Mutations in a nanobody designed against a Chaetothyriales HPt domain-containing protein

The starting design was a 125-residue nanobody modelled against a mostly helical surface of an HPt domain-containing protein from Chaetothyriales. All structures and outcomes here were computed, and none was measured.

Target sequence: MDEEGDRDFSKSIVFGFFDQAKETFDQMEKEIQNKDLEKLSSLGHFLKGSSATLGFNKVRDECEKIQHYGHNKDATGETDIKDNEACLRLINESVAEATKQHATVKKLMDSFYAES

Starting design: EVQLVESGGGLVEAGGSLRLSCVASGLTSSDVYMAWFRQVPGQEREFVSHIYWGDGNTYYADSVKGRFTISRDNAKNAMYLQMNELKPDDTAVYYCAALLVESLQSDIGRTADFWGQGTQVTVSS

Modelled complex:
């Protein structure tokens, strides 16, 4: 019953991810305004890795798209998109979707850890 | 067999600094989170900080942010906790812990896979 401290390790990892993801989405919004595709790709790559580690696959998939768009590639990374403004618009759409999926999984995890 | 051994604890006056070490033997994967916890006898363990071994990404409890720094040395398979501006409330036994990503992925709410035996930190007022 009083083992909640023992689950604090996984809780720290999950909530650490949520905090870092929020900061990264905020930074992505700034870099969209700066039109900095390379930085956006780097931010997408970072968040893809951490979300993959935790199994938050819908966030991971959107971050992977951002990584590709930031390197002037389509969502799969296979075809060039030379129009930078098109890439920025696609990144903006994926940031919005990743933010939504982040909020969904955060709500689930808030409930999960409140039970313990 | 994985073993975590803490060292560097001791008695220090308030405002002082101390550096803890955790040497991990038998731990060969970089796909692991390493953490510091602390415990006052009769209380639940309290999370202090963690680091992901794969990329060095760190996270801190609010109570220690800005005062404590977690770091790693991959060559020595060691984790460190630099504790600055120590307060009497930081007095505790400090534990090193490890949680494999594969364990976390199989059960998100699981506890650590390995724990050390702890090192005492005492901060006098």
């Amino acid at each position: 019953m009083d083992e909640e401290g023992d689950r604090d390790f996984s809780k720290s990892i999950v909530f650490g991810f949520f905090d870092q993801a929020k900061e990264t989405f905020d930074q992505m919004e700034k870099e969209i305004q700066n039109k900095d595709l390379e930085k956006l790709s780097s931010l997408g790559h970072f968040l893809k890795g951490s979300s993959a580690t935790l199994g938050f696959n819908k966030v991971r998939d959107e971050c992977e798209k951002i990584q590709h768009y930031g390197h002037n590639k389509d969502a799969t990374g296979e075809t060039d998109i030379k129009d930078n403004e098109a890439c920025l618009r696609l990144i903006n759409e994926s940031v919005a979707e990743a933010t939504k999926q982040h909020a969904t999984v955060k709500k689930l995890m808030d409930s999960f850890y409140a039970e313990s | 067999e994985v073993q975590l051994v803490e060292s560097g604890g001791g008695l220090v006056e308030a405002g002082g600094s101390l550096r803890l070490s955790c040497v991990a033997s038998g731990l060969t994967s970089s796909d692991v989170y390493m953490a510091w916890f602390r415990q006052v006898p009769g209380q639940e363990r309290e999370f202090v900080s963690h680091i992901y071994w794969g990329d060095g990404n760190t996270y801190y409890a609010d109570s220690v942010k800005g005062r404590f720094t977690i770091s790693r040395d991959n060559a020595k398979n060691a984790m460190y906790l630099q504790m600055n501006e120590l307060k009497p409330d930081d007095t505790a036994v400090y534990y090193c812990a490890a949680l494999l990503v594969e364990s976390l992925q199989s059960d998100i709410g699981r506890t650590a896979d390995f724990w050390g035996q702890g090192t005492q930190v005492t901060v006098s007022s």

Numbering is sequential along each chain. The binder's Y33, A35, F37, A97, L99 and A112 gathered around target F9. CDR2 hydrogen-bonded to target S12, D19 and Q20, while CDR3 reached target T53, L54, F112 and Y113.

It seemed from the prediction that T111P left affinity for the target higher. This CDR3 position lay against target D6 before and after, and binder I108 gained contact with target M109. Proline may have stiffened the loop in a suitable shape. This mutant became the working design.

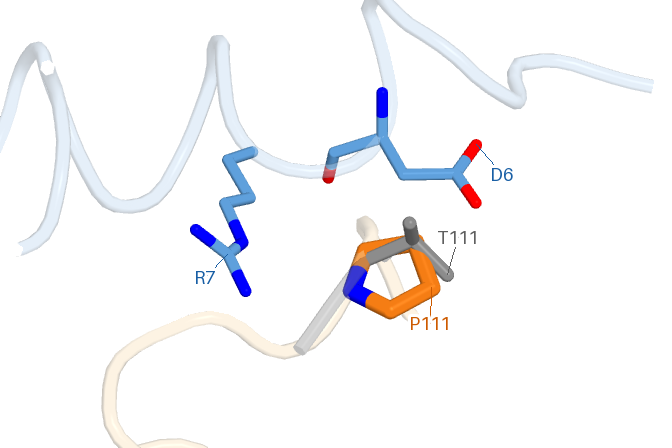
T111P beside target D6 and R7, with the old side chain gray, the new one orange and target residues blue. Throughout, dashed lines are the polar contacts of just the one model drawn; the text follows the consensus of the predictions, so the two can differ.

Y33I and A98I, applied together, yielded a looser predicted binder. In CDR1, isoleucine 33 kept tyrosine's contacts with target F9 and I13 but lost T53, which binder Y52 now touched. CDR3 position 98 still only grazed target F9. Neither mutation was kept.

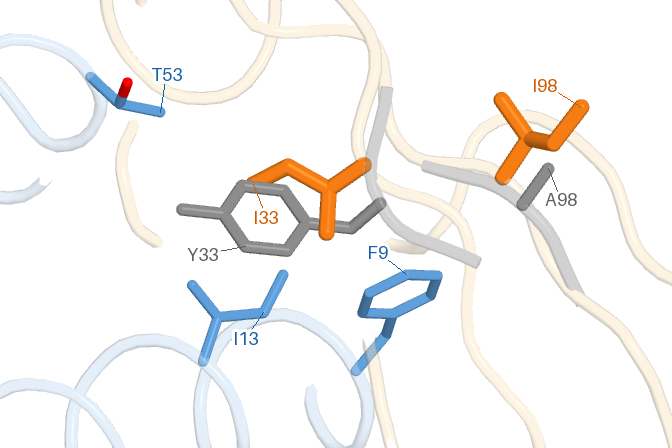
Y33I and A98I with target F9, I13 and T53.

With Y33I alone, the binder was predicted to grip the target far worse. Isoleucine now met target I13 and T53 but lost F9, and binder N57 lost its hydrogen bond to target Q20. In both mutants, isoleucine seemed too small to span the patch the ring had covered.

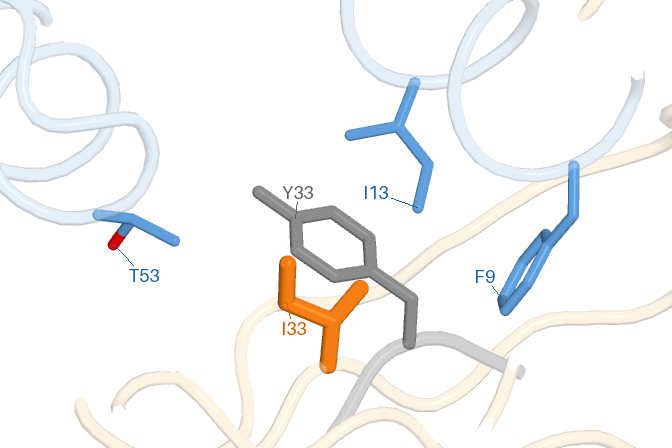
Y33I with target F9, I13 and T53.

A112W appeared to leave predicted affinity far lower. The CDR3 alanine had rested against target F9, and the mutant could not be placed reliably on the target. Tryptophan probably overfilled a space suited to a methyl group.

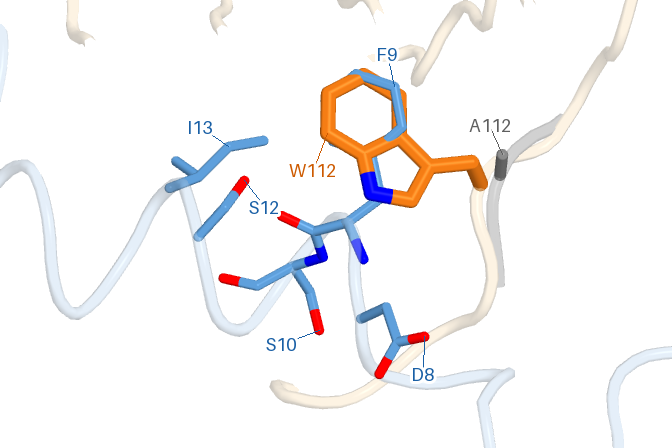
A112W laid onto the earlier design's pose, with target D8, F9, S10, S12 and I13.

L99I yielded a binder computed to be equivalent to the working design, and was not kept. This CDR3 residue lost target S10 but retained F9, suggesting that the hydrophobic contact tolerated different branching.

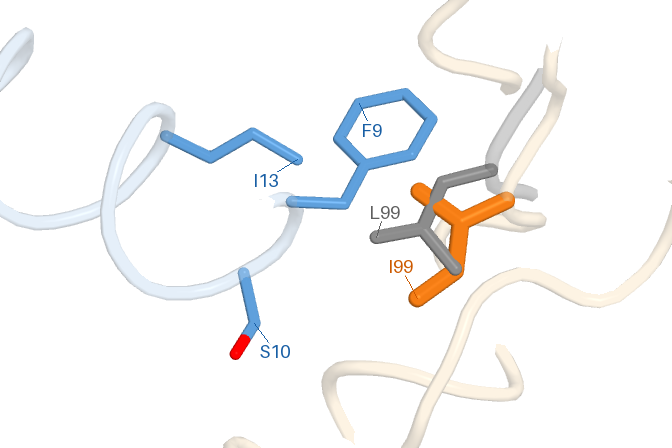
L99I with target F9, S10 and I13.

With H50V, the modelled grip improved. In the working design this CDR2 histidine touched target I13, whereas valine touched both F9 and I13, plausibly a better match for that nonpolar pair. Binder Y33 gained a hydrogen bond to target T53, and binder Y52 and Y59 gained contacts with target T53 and I13, respectively. Hydrogen bonds from binder T58 and Y59 to target Q20 and D19 were lost. H50V was carried forward.

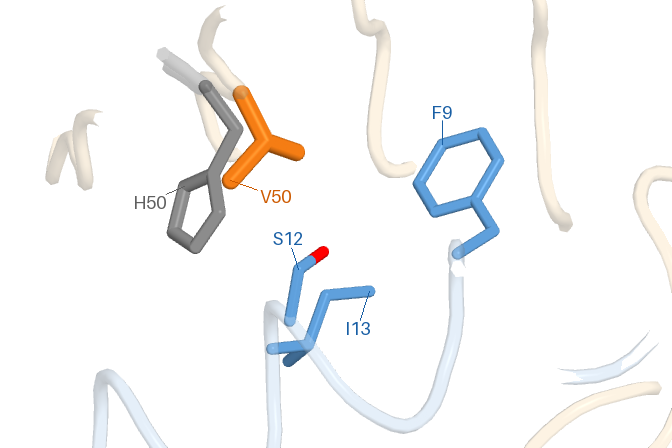
H50V with target F9, S12 and I13.

S106R seemed to leave predicted affinity where it was. Neither side chain at this CDR3 position held a lasting target contact. A new salt bridge between binder R45 and target D6 brought no evident benefit, and serine stayed.

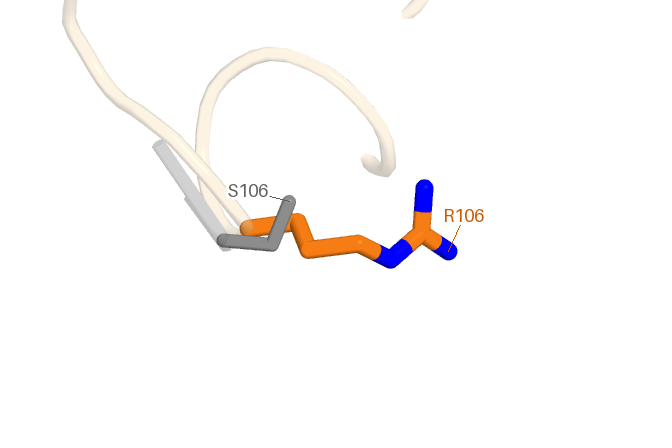
S106R, with no target residue near enough to draw.

Y52R yielded a binder predicted to match the working design, and was not adopted. This CDR2 residue stayed against target T53 and added a hydrogen bond to it. That gain may have been offset, since binder Y33 and Y59 lost their hydrogen bonds to target T53 and Q20.

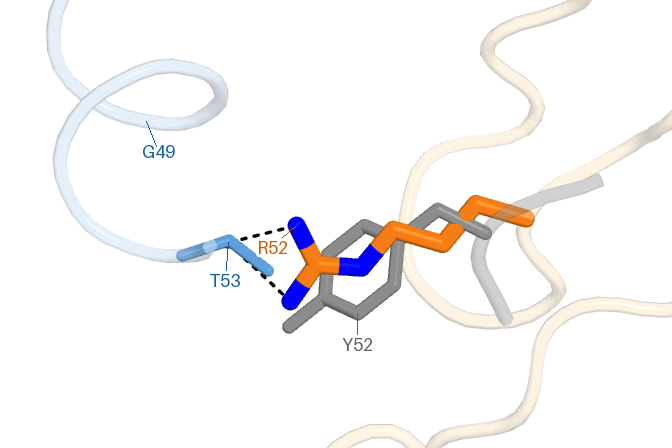
Y52R with target G49 and T53.

With N57T, the binder was expected to grip far worse. The CDR2 residue still touched target F46 but no longer hydrogen-bonded to Q20. Threonine's hydroxyl probably lacked the reach of asparagine's amide.

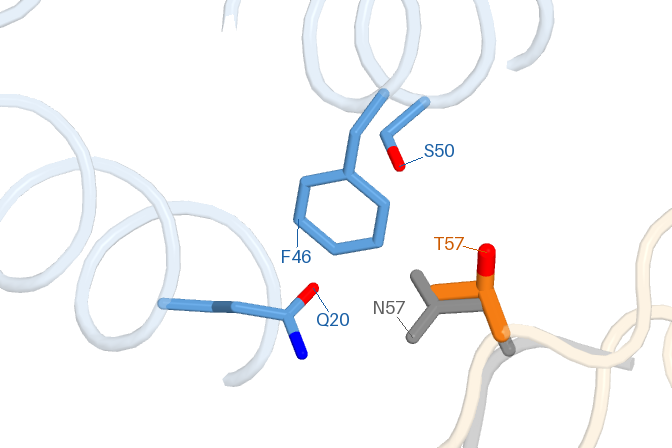
N57T with target Q20, F46 and S50.

Q105A with P111T appeared to leave computed affinity far lower. The CDR3 glutamine had hydrogen-bonded to the backbone of target A52 and T53, while alanine made no stable contact. Position 111 stayed against target D6 but gave up the favorable proline, so both mutations may have contributed.

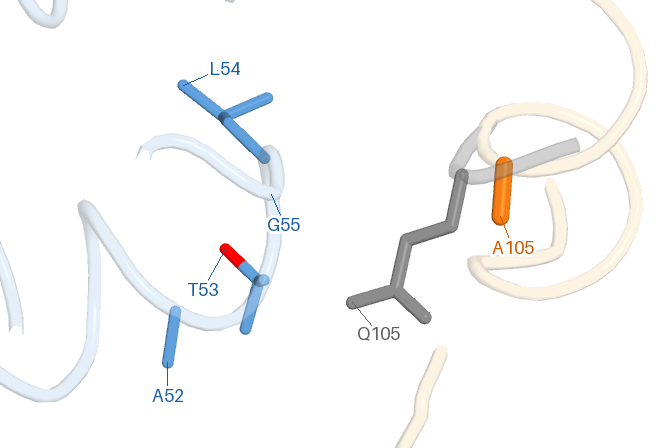
Q105A with target A52, T53, L54 and G55.

G109A, applied to the working design, yielded a looser binder in the model. The CDR3 glycine had only skimmed the target. Alanine pressed against target R7 and F112, but binder I108 lost target M109, suggesting that the added methyl nudged the loop out of position.

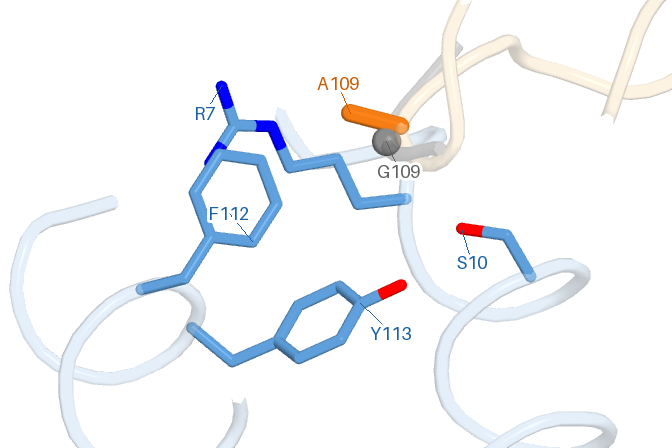
G109A with target R7, S10, F112 and Y113.

With N57P and L99K, the predicted grip was worse. Proline touched target F46 and S50 but lost the Q20 hydrogen bond. Lysine lost target S10 and brought a charge near the nonpolar F9, while binder I108 lost its backbone hydrogen bond to target Y113. The contacts did not explain why this pair cost less than N57T.

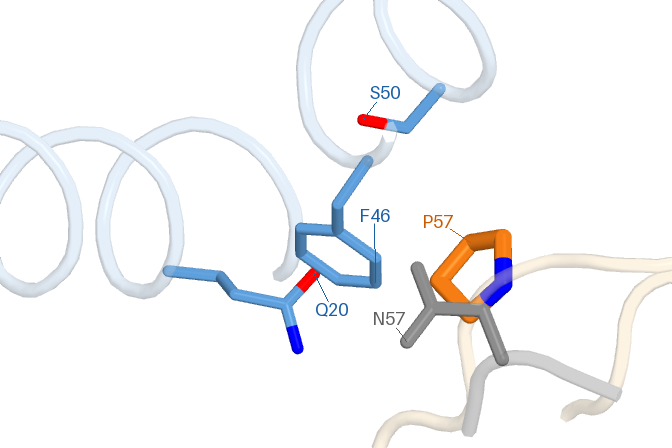
N57P with target Q20, F46 and S50.

G109D with A112M seemed to leave predicted affinity far lower. No dependable pose emerged. Both mutations enlarged small CDR3 residues lying close to the target, so crowding was plausible, though neither could be singled out.

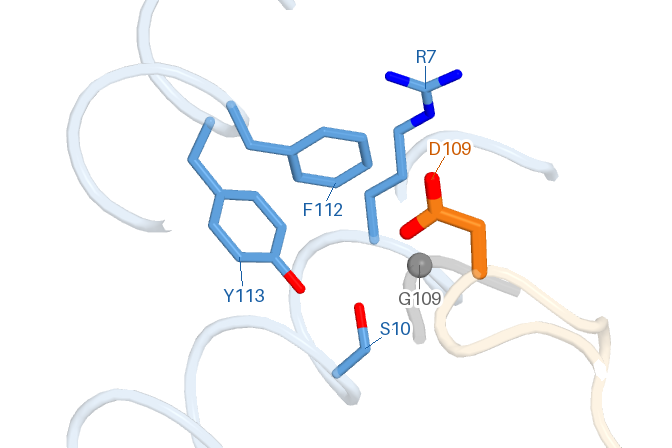
G109D with target R7, S10, F112 and Y113.

Y33P yielded a far looser predicted binder, whose position on the target was uncertain. Proline removed the ring that covered target F9, I13 and T53, along with the hydroxyl available to bond with T53. It may also have distorted CDR1.

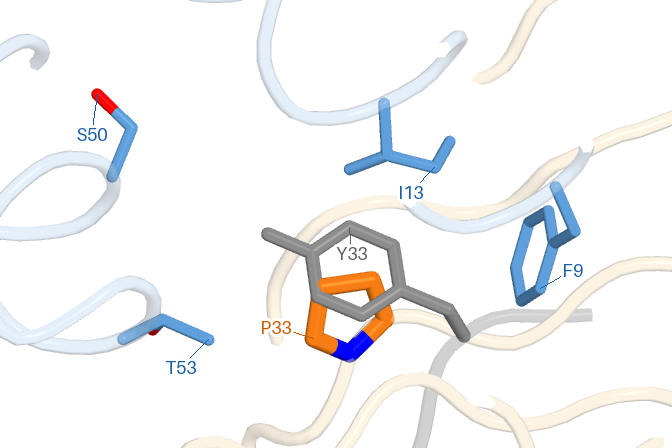
Y33P with target F9, I13, S50 and T53.

With L104F, the binder was computed to grip worse. The CDR3 phenylalanine kept target S10 and L54 and added V14, but binder Q105 no longer nestled against target T53. The larger ring may have gained its contact at its neighbor's expense.

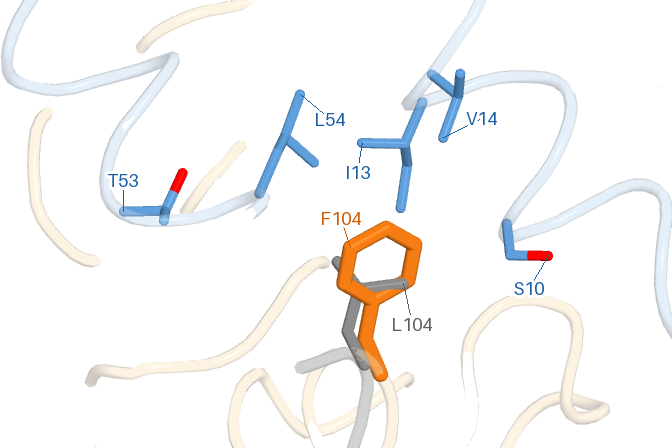
L104F with target S10, I13, V14, T53 and L54.

V50E appeared to leave modelled affinity lower. Glutamate hydrogen-bonded to target S12 and the I13 backbone but lost F9. Binder T58 and Y59 regained their original hydrogen bonds, while Y59 lost contact with target I13 and F17 and its bond to Q20. The added bonds probably could not repay placing a charge in a nonpolar patch.

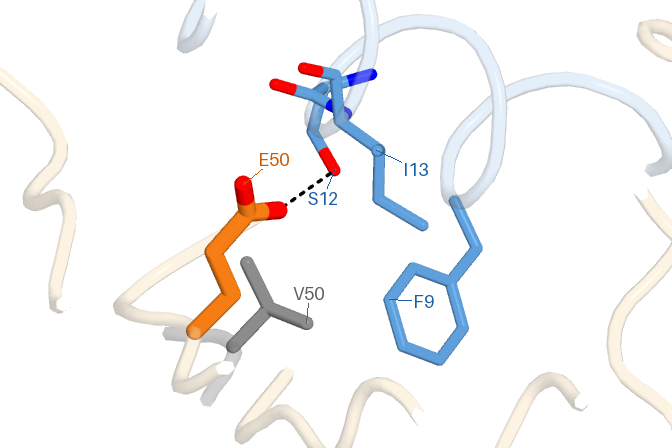
V50E with target F9, S12 and I13.

Y52H yielded a binder predicted to be far looser. Tyrosine had leaned on target T53, and the mutant gave no trustworthy pose. Since arginine had been tolerated here, losing tyrosine was not sufficient explanation, and the cause remained unclear.

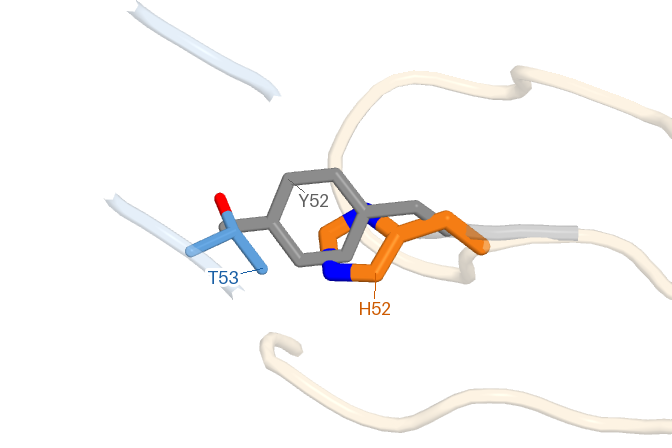
Y52H with target T53.

With A98G and L100F, the binder was predicted to grip better, and both CDR3 mutations were kept. Position 98 still only brushed target F9, position 100 still had no persistent target contact, and binder V50 lost target I13. These contacts did not explain the gain, which may have reflected a change in loop shape from either mutation or both.

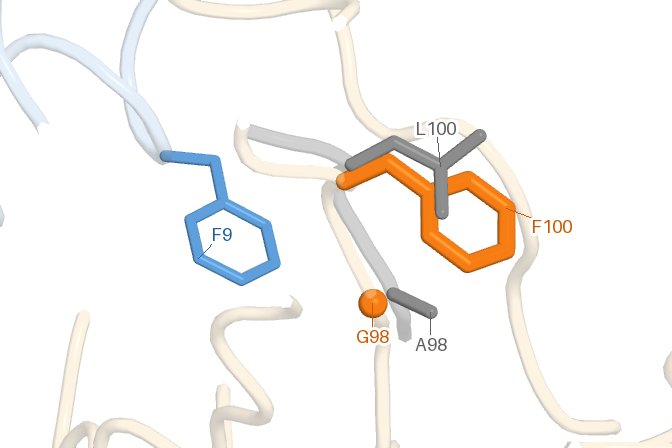
A98G and L100F with target F9.

The best design overall carried H50V, A98G, L100F and T111P. It was predicted to bind far better than the start, with a confidently modelled interface.

Final design: EVQLVESGGGLVEAGGSLRLSCVASGLTSSDVYMAWFRQVPGQEREFVSVIYWGDGNTYYADSVKGRFTISRDNAKNAMYLQMNELKPDDTAVYYCAGLFVESLQSDIGRPADFWGQGTQVTVSS

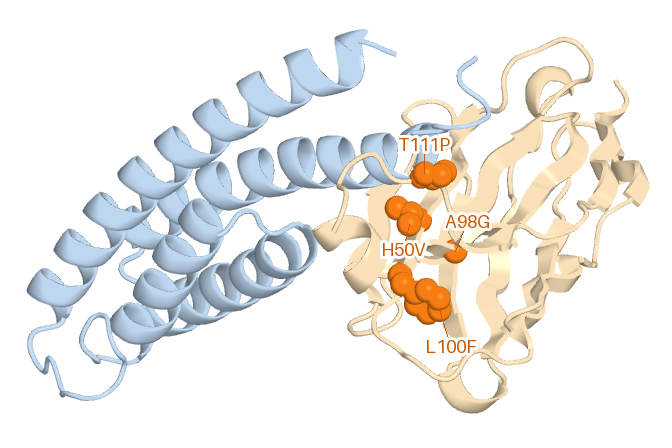
The final complex, with the target pale blue, the binder pale orange and side chains that differ from the start as orange spheres.

The predictions favored a close nonpolar fit around target F9 and I13, with a tyrosine at binder position 33 that also reached target T53, valine at 50, leucine or isoleucine at 99 and a small alanine at 112. Around that patch they favored amides able to reach hydrogen-bond partners: binder N57 for target Q20 and, less certainly, binder Q105 for the backbone of target A52 and T53. CDR3 fared best with leucine at 104, glycine at 109, proline at 111 and the G98 and F100 pair, with its I108 lying against target V14, M109 and F112. The predictions disfavored losing the ring at binder position 33, a negative charge at 50, histidine at 52, a shorter side chain at 57, and added bulk at 104, 109 or 112.